# Minibinder mutations against 2-amino-4-hydroxy-6-hydroxymethyldihydropteridine pyrophosphokinase

Target sequence: MEEQVKHRVFIALGSNLGDKHKNILDAVNYLIEEGVDIRKISSIIETAPYGLTEQPSFLNCVIEGYTELSPRKLLLLLLDIEKRLGRVRTIKWGPRTIDLDIIFYDDLVIDEPDLKVPHPDMKNRIFVLKPLVEIEPDFVHPIFKKSVKQLLEDLEGKSK

Starting binder, 93 residues: DEEEEEQELVNLILIVVEQMKAYLSGIIFNEDLSARLEKIKDTKPSPEDIKEIKEFYEEYKEEAKDIKSETAKAFLKLFELLIKRYRRFKKKQ

Computed backbone of the complex, before any changes:
């Protein structure tokens, strides 16, 4: 077998429109078919929408896997999967059935206008941190130099 | 390490089974098989445990043929992909 360079990635998945379980499962299936070697998947959790807003609840999970794709190519794959699952051709802005976000790509820090890794808001997102801690609590954030478990503890400590 | 990777694959399969069980309640589902699959999470997989996982897969696949739910079909597809991956992993051992 030829040895291939693979990169460790964490991807967050979320859906709040349509058949939310199906949307998440279809996204996971597309990732596998497109060559992401999925090693761990968190439980799918349900989170309430913000405060008094009238929106459906979210389903969220995180996967850990390996890919040969560059960060840019992985972003393009995620955008393509979102398009396949959430495309609405009849309006200028359509409802989105699935959100796919790169959380980590190895220990890289990328800060480009349309590609930011690690995800810049992840430390504030309990629906990202909880699934992350479930599958890989000791993973260290390359900027904050804290494990994802520590990041979750910090967020929960601030929720007063 | 190969033991950790095997456990990761089995755990991934079991998570999918739990999601299928929770979502697809009301579809014919072998309660004894679910309990046996949960025991696998606490021990290393044995040939008997893999047989139970395969039997669960075949049972679900047959029941899903008559179900028009797209979510059930998506679960079946994911389960098939994971089972194939586990079989390939064992062949490399």
């Amino acid at each position: 077998m030829e040895e291939q360079v693979k990169h460790r990635v964490f991807i967050a998945l979320g859906s709040n429109l349509g058949d939310k379980h199906k949307n998440i499962l279809d996204a996971v299936n597309y990732l596998i078919e497109e060559g992401v070697d999925i090693r761990k998947i968190s439980s799918i959790i349900e989170t309430a929408p913000y405060g008094l807003t009238e929106q459906p609840s979210f389903l969220n999970c995180v996967i850990e896997g390996y890919t040969e794709l560059s960060p840019r190519k992985l972003l393009l794959l995620l955008l393509d999967i979102e398009k396949r699952l959430g495309r609405v051709r009849t309006i200028k802005w359509g409802p989105r059935t699935i959100d796919l976000d790169i959380i980590f790509y190895d220990d890289l820090v990328i800060d480009e206008p349309d590609l930011k890794v690690p995800h810049p808001d992840m430390k504030n997102r309990i629906f990202v941190l909880k699934p992350l801690v479930e599958i890989e609590p000791d993973f260290v954030h390359p900027i904050f130099k804290k494990s994802v478990k520590q990041l979750l503890e910090d967020l929960e400590g601030k929720s007063k | 390490d190969e033991e950790e990777e095997e456990q990761e694959l089995v755990n991934l399969i079991l998570i999918v089974v739990e999601q299928m069980k929770a979502y697809l309640s009301g579809i014919i589902f072998n309660e004894d098989l679910s309990a046996r699959l949960e025991k696998i999470k606490d021990t290393k997989p044995s040939p008997e445990d893999i047989k139970e996982i395969k039997e669960f897969y075949e049972e679900y696949k047959e029941e899903a043929k008559d179900i028009k739910s797209e979510t059930a079909k998506a679960f079946l597809k994911l389960f098939e992909l994971l089972i194939k991956r586990y079989r390939r992993f064992k062949k490399k051992q």

The site on the pyrophosphokinase comprised a helix bearing His21 through Glu33, a strand from Asp37 to Ile41, and nearby loop residues. Binder helix 1 lay along the strand, while binder helix 4 followed the target helix and reached the strand's beginning. No experiment stands behind these structures or binding outcomes; all are predictions.

## L78N, R85Q

All told, this candidate was predicted to bind more weakly than the starting design. In binder helix 4, Leu78 had packed against target Val28, and Arg85 had formed a salt bridge with target Asp37. The candidate had no reliable pose. Polar asparagine may have suited the hydrophobic contact poorly, but the mutations were not separated. The starting design remained the running best.

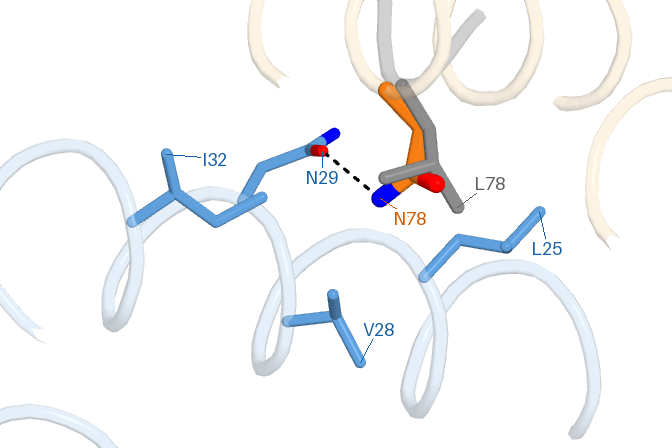
L78N beside target Leu25, Val28, Asn29 and Ile32, with the old side chain gray, the new one orange and target residues blue. Each close-up shows one of several predicted models, with close polar atoms joined by dashes; the text goes by what most predictions agree on, which may be fewer bonds.

## L12A, D49A, F75Y, R85Q

Swapped into the running best, these mutations greatly boosted predicted binding, and all were carried forward. In binder helix 4, Tyr75 kept phenylalanine's packing on target Leu25 and added packing and a hydrogen bond with target His21. Binder Gln85 gave up the salt bridge but packed on target Asp37 and Ile38, retained the hydrogen bond to the latter's backbone, and removed a positive charge near target Arg39. Binder Ala12 only grazed the strand that leucine had covered, and position 49 made no lasting contact.

The gains at 75 and 85 plausibly outweighed the lost packing. R85Q appearing here also made L78N the likelier cause of the previous loss.

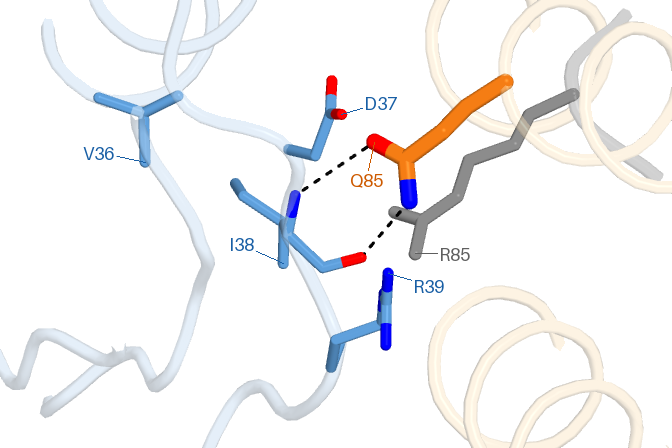
R85Q beside target Val36, Asp37, Ile38 and Arg39.

## E63F, D66E, T71V

These mutations were a probable improvement and were kept. In binder helix 4, Thr71 had hydrogen-bonded to target Asp19; the similarly sized Val71 instead packed on target His21 and Lys22, whose ring and carbon chain can accommodate a nonpolar neighbor. Binder Glu8 lost its packing on target Lys40. Positions 63 and 66, in binder helix 3, stayed off the interface, leaving T71V the likeliest contributor, though unproven.

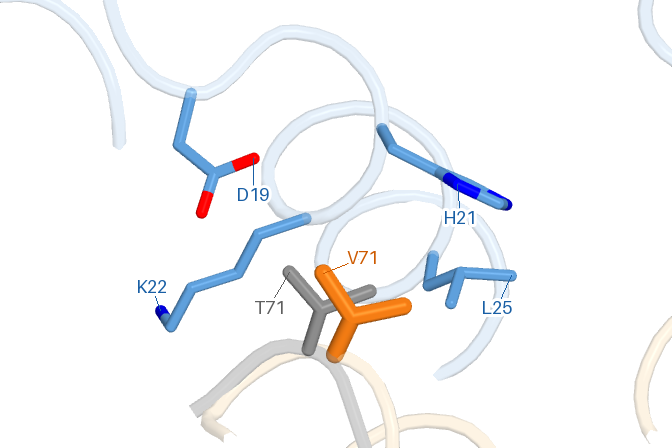
T71V beside target Asp19, His21, Lys22 and Leu25.

## N30P

For N30P, the computed result was a gain over the running best, and it was carried forward. This binder loop position had no steady target contact before or after, so contacts did not explain the gain. Proline may have stiffened the loop.

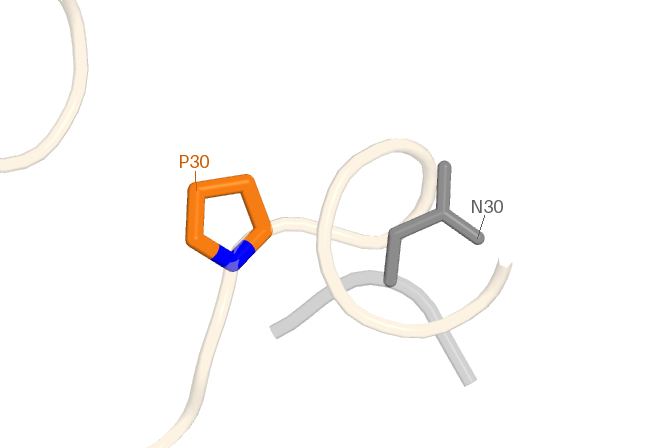
N30P, with the old binder overlaid on the new pose and no target residue near enough to draw.

## E70Y, Q85E

This pair was classed as strongly affinity-reducing in the prediction and was dropped. No dependable pose emerged. In binder helix 4, Glu70 had rested against target Lys22, and tyrosine removed a complementary charge there. Glutamate at binder position 85 would have brought negative charge beside target Asp37. Either could have been responsible.

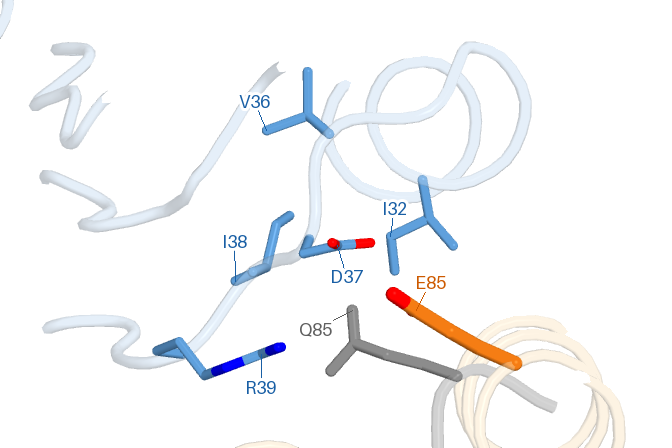
Q85E beside target Ile32, Val36, Asp37, Ile38 and Arg39.

## Y23Q, E70Q, L81I

Overall, this candidate was predicted to bind much more weakly and was discarded. The pose shifted. Binder Gln23 lost tyrosine's packing on target His21, and binder Gln70 and Val71 both disengaged from target Lys22. Binder Leu81 had covered target Asn29, Ile32 and Glu33, whereas Ile81 met Leu25 and Asn29. A new salt bridge from binder Glu5 to target Lys6 apparently could not offset the disruption along the target helix.

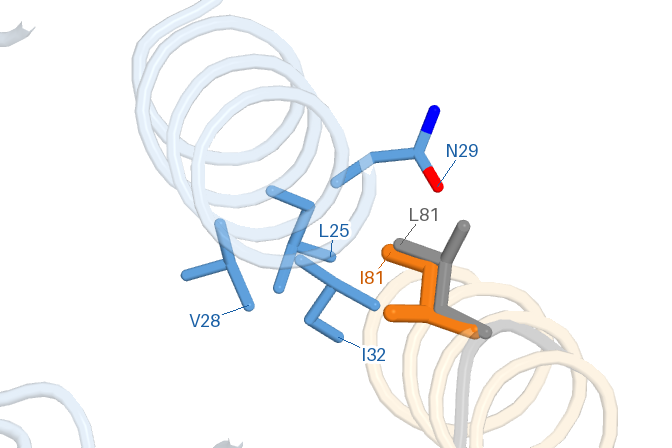
L81I beside target Leu25, Val28, Asn29 and Ile32, with the old binder overlaid on the new pose.

## A12E, Y23F, A74L, Y75M

Introduced into the running best, these mutations severely impaired predicted binding and were not kept. The pose was too uncertain to assign contacts. Binder Ala74 had sat against target Leu25, where leucine may have been too bulky, and Met75 lacked the ring and hydroxyl that had engaged target His21. In binder helix 1, position 12 gained a charge and position 23 lost its hydroxyl. No single cause could be identified.

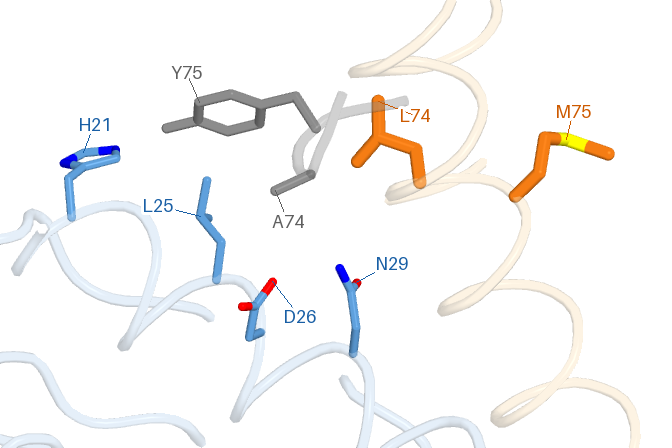
A74L and Y75M near target His21, Leu25, Asp26 and Asn29, with the variant overlaid on the earlier pose.

## Q19N, Y57K

This pair was a probable wash, so the running best stood. In binder helix 1, the shorter Asn19 preserved glutamine's hydrogen bond to the backbone of target Ser42, suggesting that either amide could serve. Position 57, in binder helix 3, remained away from the target. Binder Leu78 picked up packing on target Val28 without evident benefit.

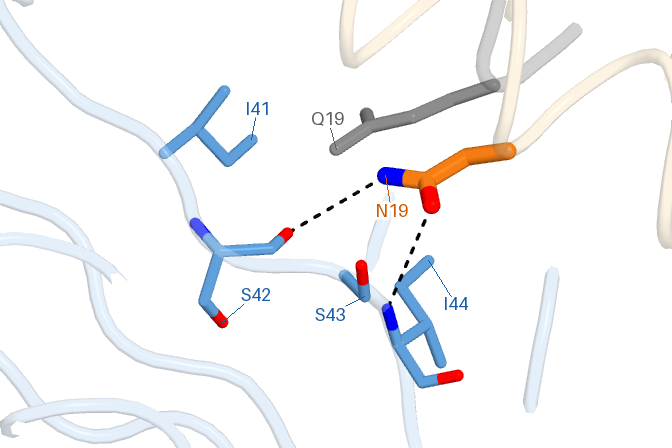
Q19N beside target Ile41, Ser42, Ser43 and Ile44.

## S25K

For S25K, predicted binding came out about level with the running best, and the mutation was not adopted. Neither side chain at this binder loop position made lasting target contact, consistent with the added charge mattering little.

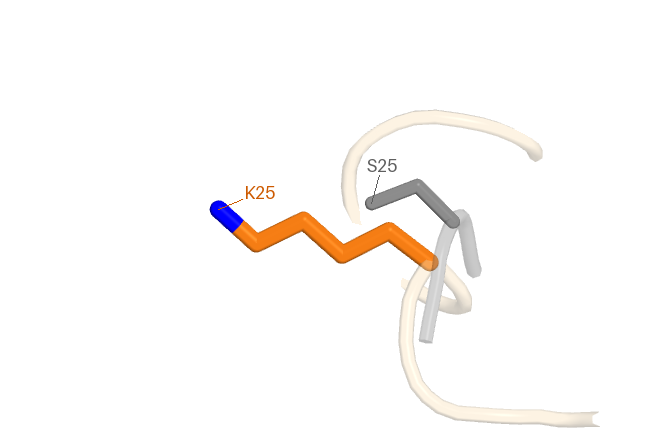
S25K, with no target residue near enough to draw.

## E5I, A12V

The prediction classed this pair as affinity-enhancing, and it became the running best. In binder helix 1, Ala12 had only brushed target Arg39, while Val12 packed on target Ile38, Arg39 and Lys40. Binder Ile5 forfeited glutamate's salt bridge to target Arg39 but still packed against it, and binder Glu8 gained packing there too. Fuller nonpolar coverage of the strand probably helped, though neither mutation was tested alone.

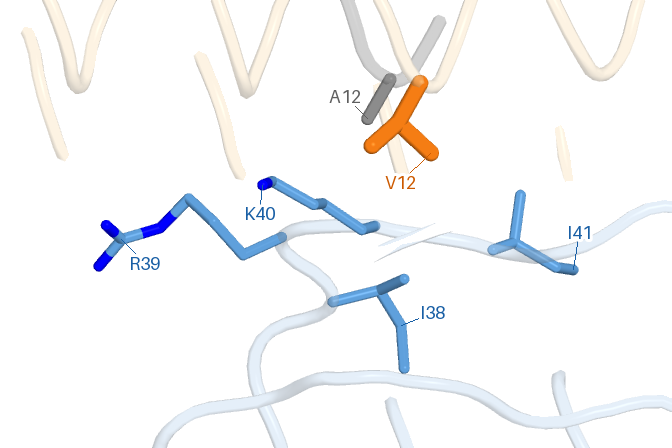
A12V beside target Ile38, Arg39, Lys40 and Ile41.

## Q19F, Y75F, Q85R

Taken together, these mutations were predicted to weaken binding greatly and were set aside. Binder Phe19 traded the hydrogen bond to target Ser42 for packing on target Ile41, Ser43 and Ile44. Binder Phe75 kept target Leu25 but lost His21. Binder Arg85 regained its salt bridge to target Asp37 as binder Arg88 lost its own, and binder Val12 left target Ile38. Extra packing seemingly did not replace the lost hydrogen bonds.

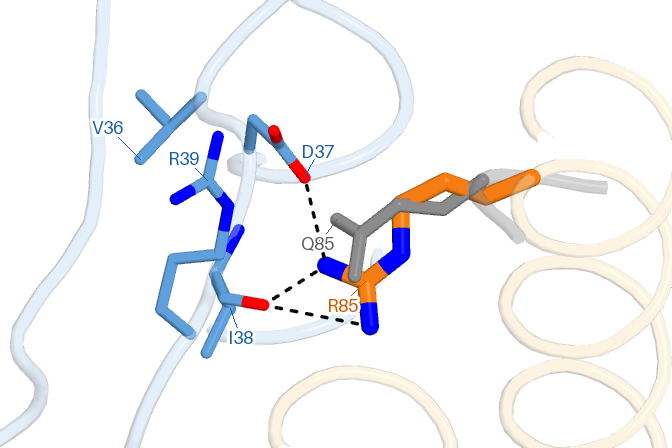
Q85R beside target Val36, Asp37, Ile38 and Arg39.

## I5E, V12A, I15A, S46N

Placed in the running best, these mutations impaired predicted binding and were dropped. Binder Glu5 recovered its salt bridge with target Arg39, but Ala12 surrendered most of valine's strand contact, and binder Glu8 stopped packing on that arginine. Binder position 15 only skimmed target Ile41 with either residue, and loop position 46 stayed off the interface. The result again suggested that covering the strand mattered more than this salt bridge.

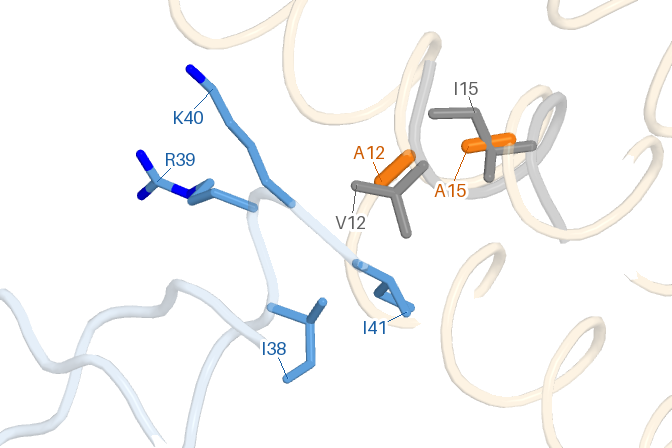
V12A and I15A beside target Ile38, Arg39, Lys40 and Ile41.

## E8D, V12E, E70D

This candidate was a probable large impairment and was not retained. Binder Asp8 kept the salt bridge to target Arg39, and binder Asp70 still met target Lys22. Binder Glu12 moved its packing to target Lys40 and Ile41, hydrogen-bonding to the latter's backbone but leaving Ile38 and Arg39. Binder Ile5, Gln19 and Leu82 also lost contacts. A carboxylate may have been a poor substitute for valine against this partly hydrophobic strand.

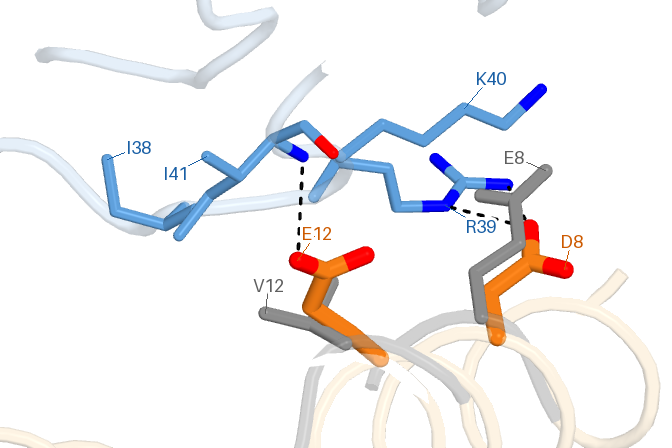
V12E and E8D beside target Ile38, Arg39, Lys40 and Ile41.

## E8M, V12A, L78R

For this candidate, the computed result was a large loss relative to the running best, which stayed unchanged. No trustworthy pose was found. Binder Met8 could not form glutamate's salt bridge to target Arg39, and Ala12 offered less packing surface. Binder Arg78 would have put a long, charged side chain near hydrophobic target Leu25, Val28 and Ile32. Any of these could have contributed.

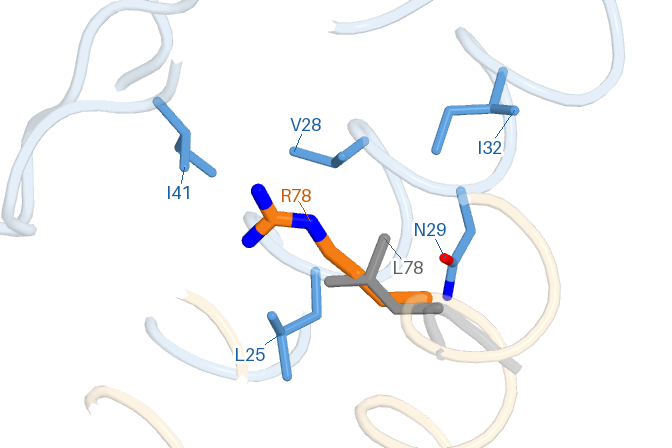
L78R near target Leu25, Val28, Asn29, Ile32 and Ile41, with the variant overlaid on the earlier pose.

## E70L, L81H

This pair was predicted to be affinity-reducing and was discarded. Binder Leu70 still packed on target Lys22, though without the opposite charge. Binder His81 kept leucine's partners and added a hydrogen bond to target Glu33, but neighboring binder Leu82 lost target Ile32. The new bond apparently did not repay those losses.

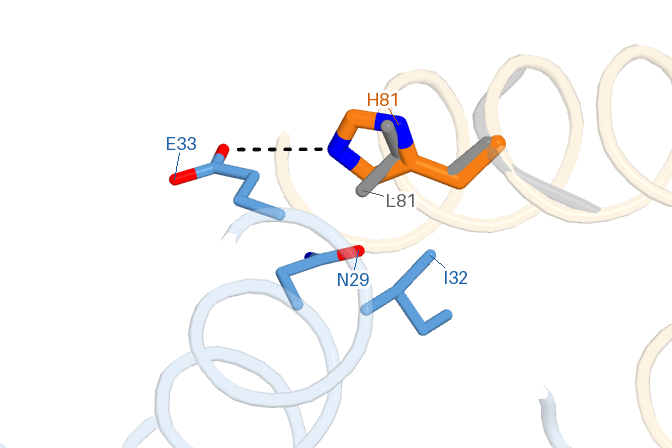
L81H beside target Asn29, Ile32 and Glu33.

## The final design and what the target favors

Overall best sequence: DEEEIEQELVNVILIVVEQMKAYLSGIIFPEDLSARLEKIKDTKPSPEAIKEIKEFYEEYKEFAKEIKSEVAKAYLKLFELLIKQYRRFKKKQ

This design carried E5I, L12V, N30P, D49A, E63F, D66E, T71V, F75Y and R85Q. It was predicted to bind far better than the start, with a confidently modelled interface.

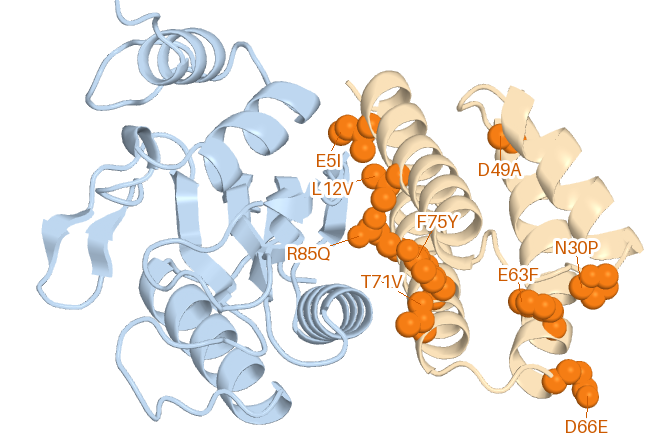
The final complex, with the target pale blue, the binder pale orange and side chains differing from the start as orange spheres.

Along the target strand, the predictions favored nonpolar binder Ile5 and Val12, with acidic Glu8 pairing with target Arg39. They favored an amide at binder position 19 for the backbone of target Ser42, neutral Gln85 for the backbone of target Ile38, and Arg88 opposite target Asp37.

Along the target helix, they favored binder Tyr23 and Tyr75 at His21, Glu70 and Val71 at Lys22, and small Ala74 at Leu25. Binder leucines 78, 81 and 82 lined the stretch around target Asn29 and Ile32, while binder Lys77 paired with target Glu33. Away from the interface, a proline at binder position 30 also helped.

The predictions disfavored candidates that put charge at binder position 12, polar residues at 78, or either charge back at 85, and those that replaced Glu70, Tyr75 or Leu81. Because these mutations came in groups, the preference at each individual position remained an inference.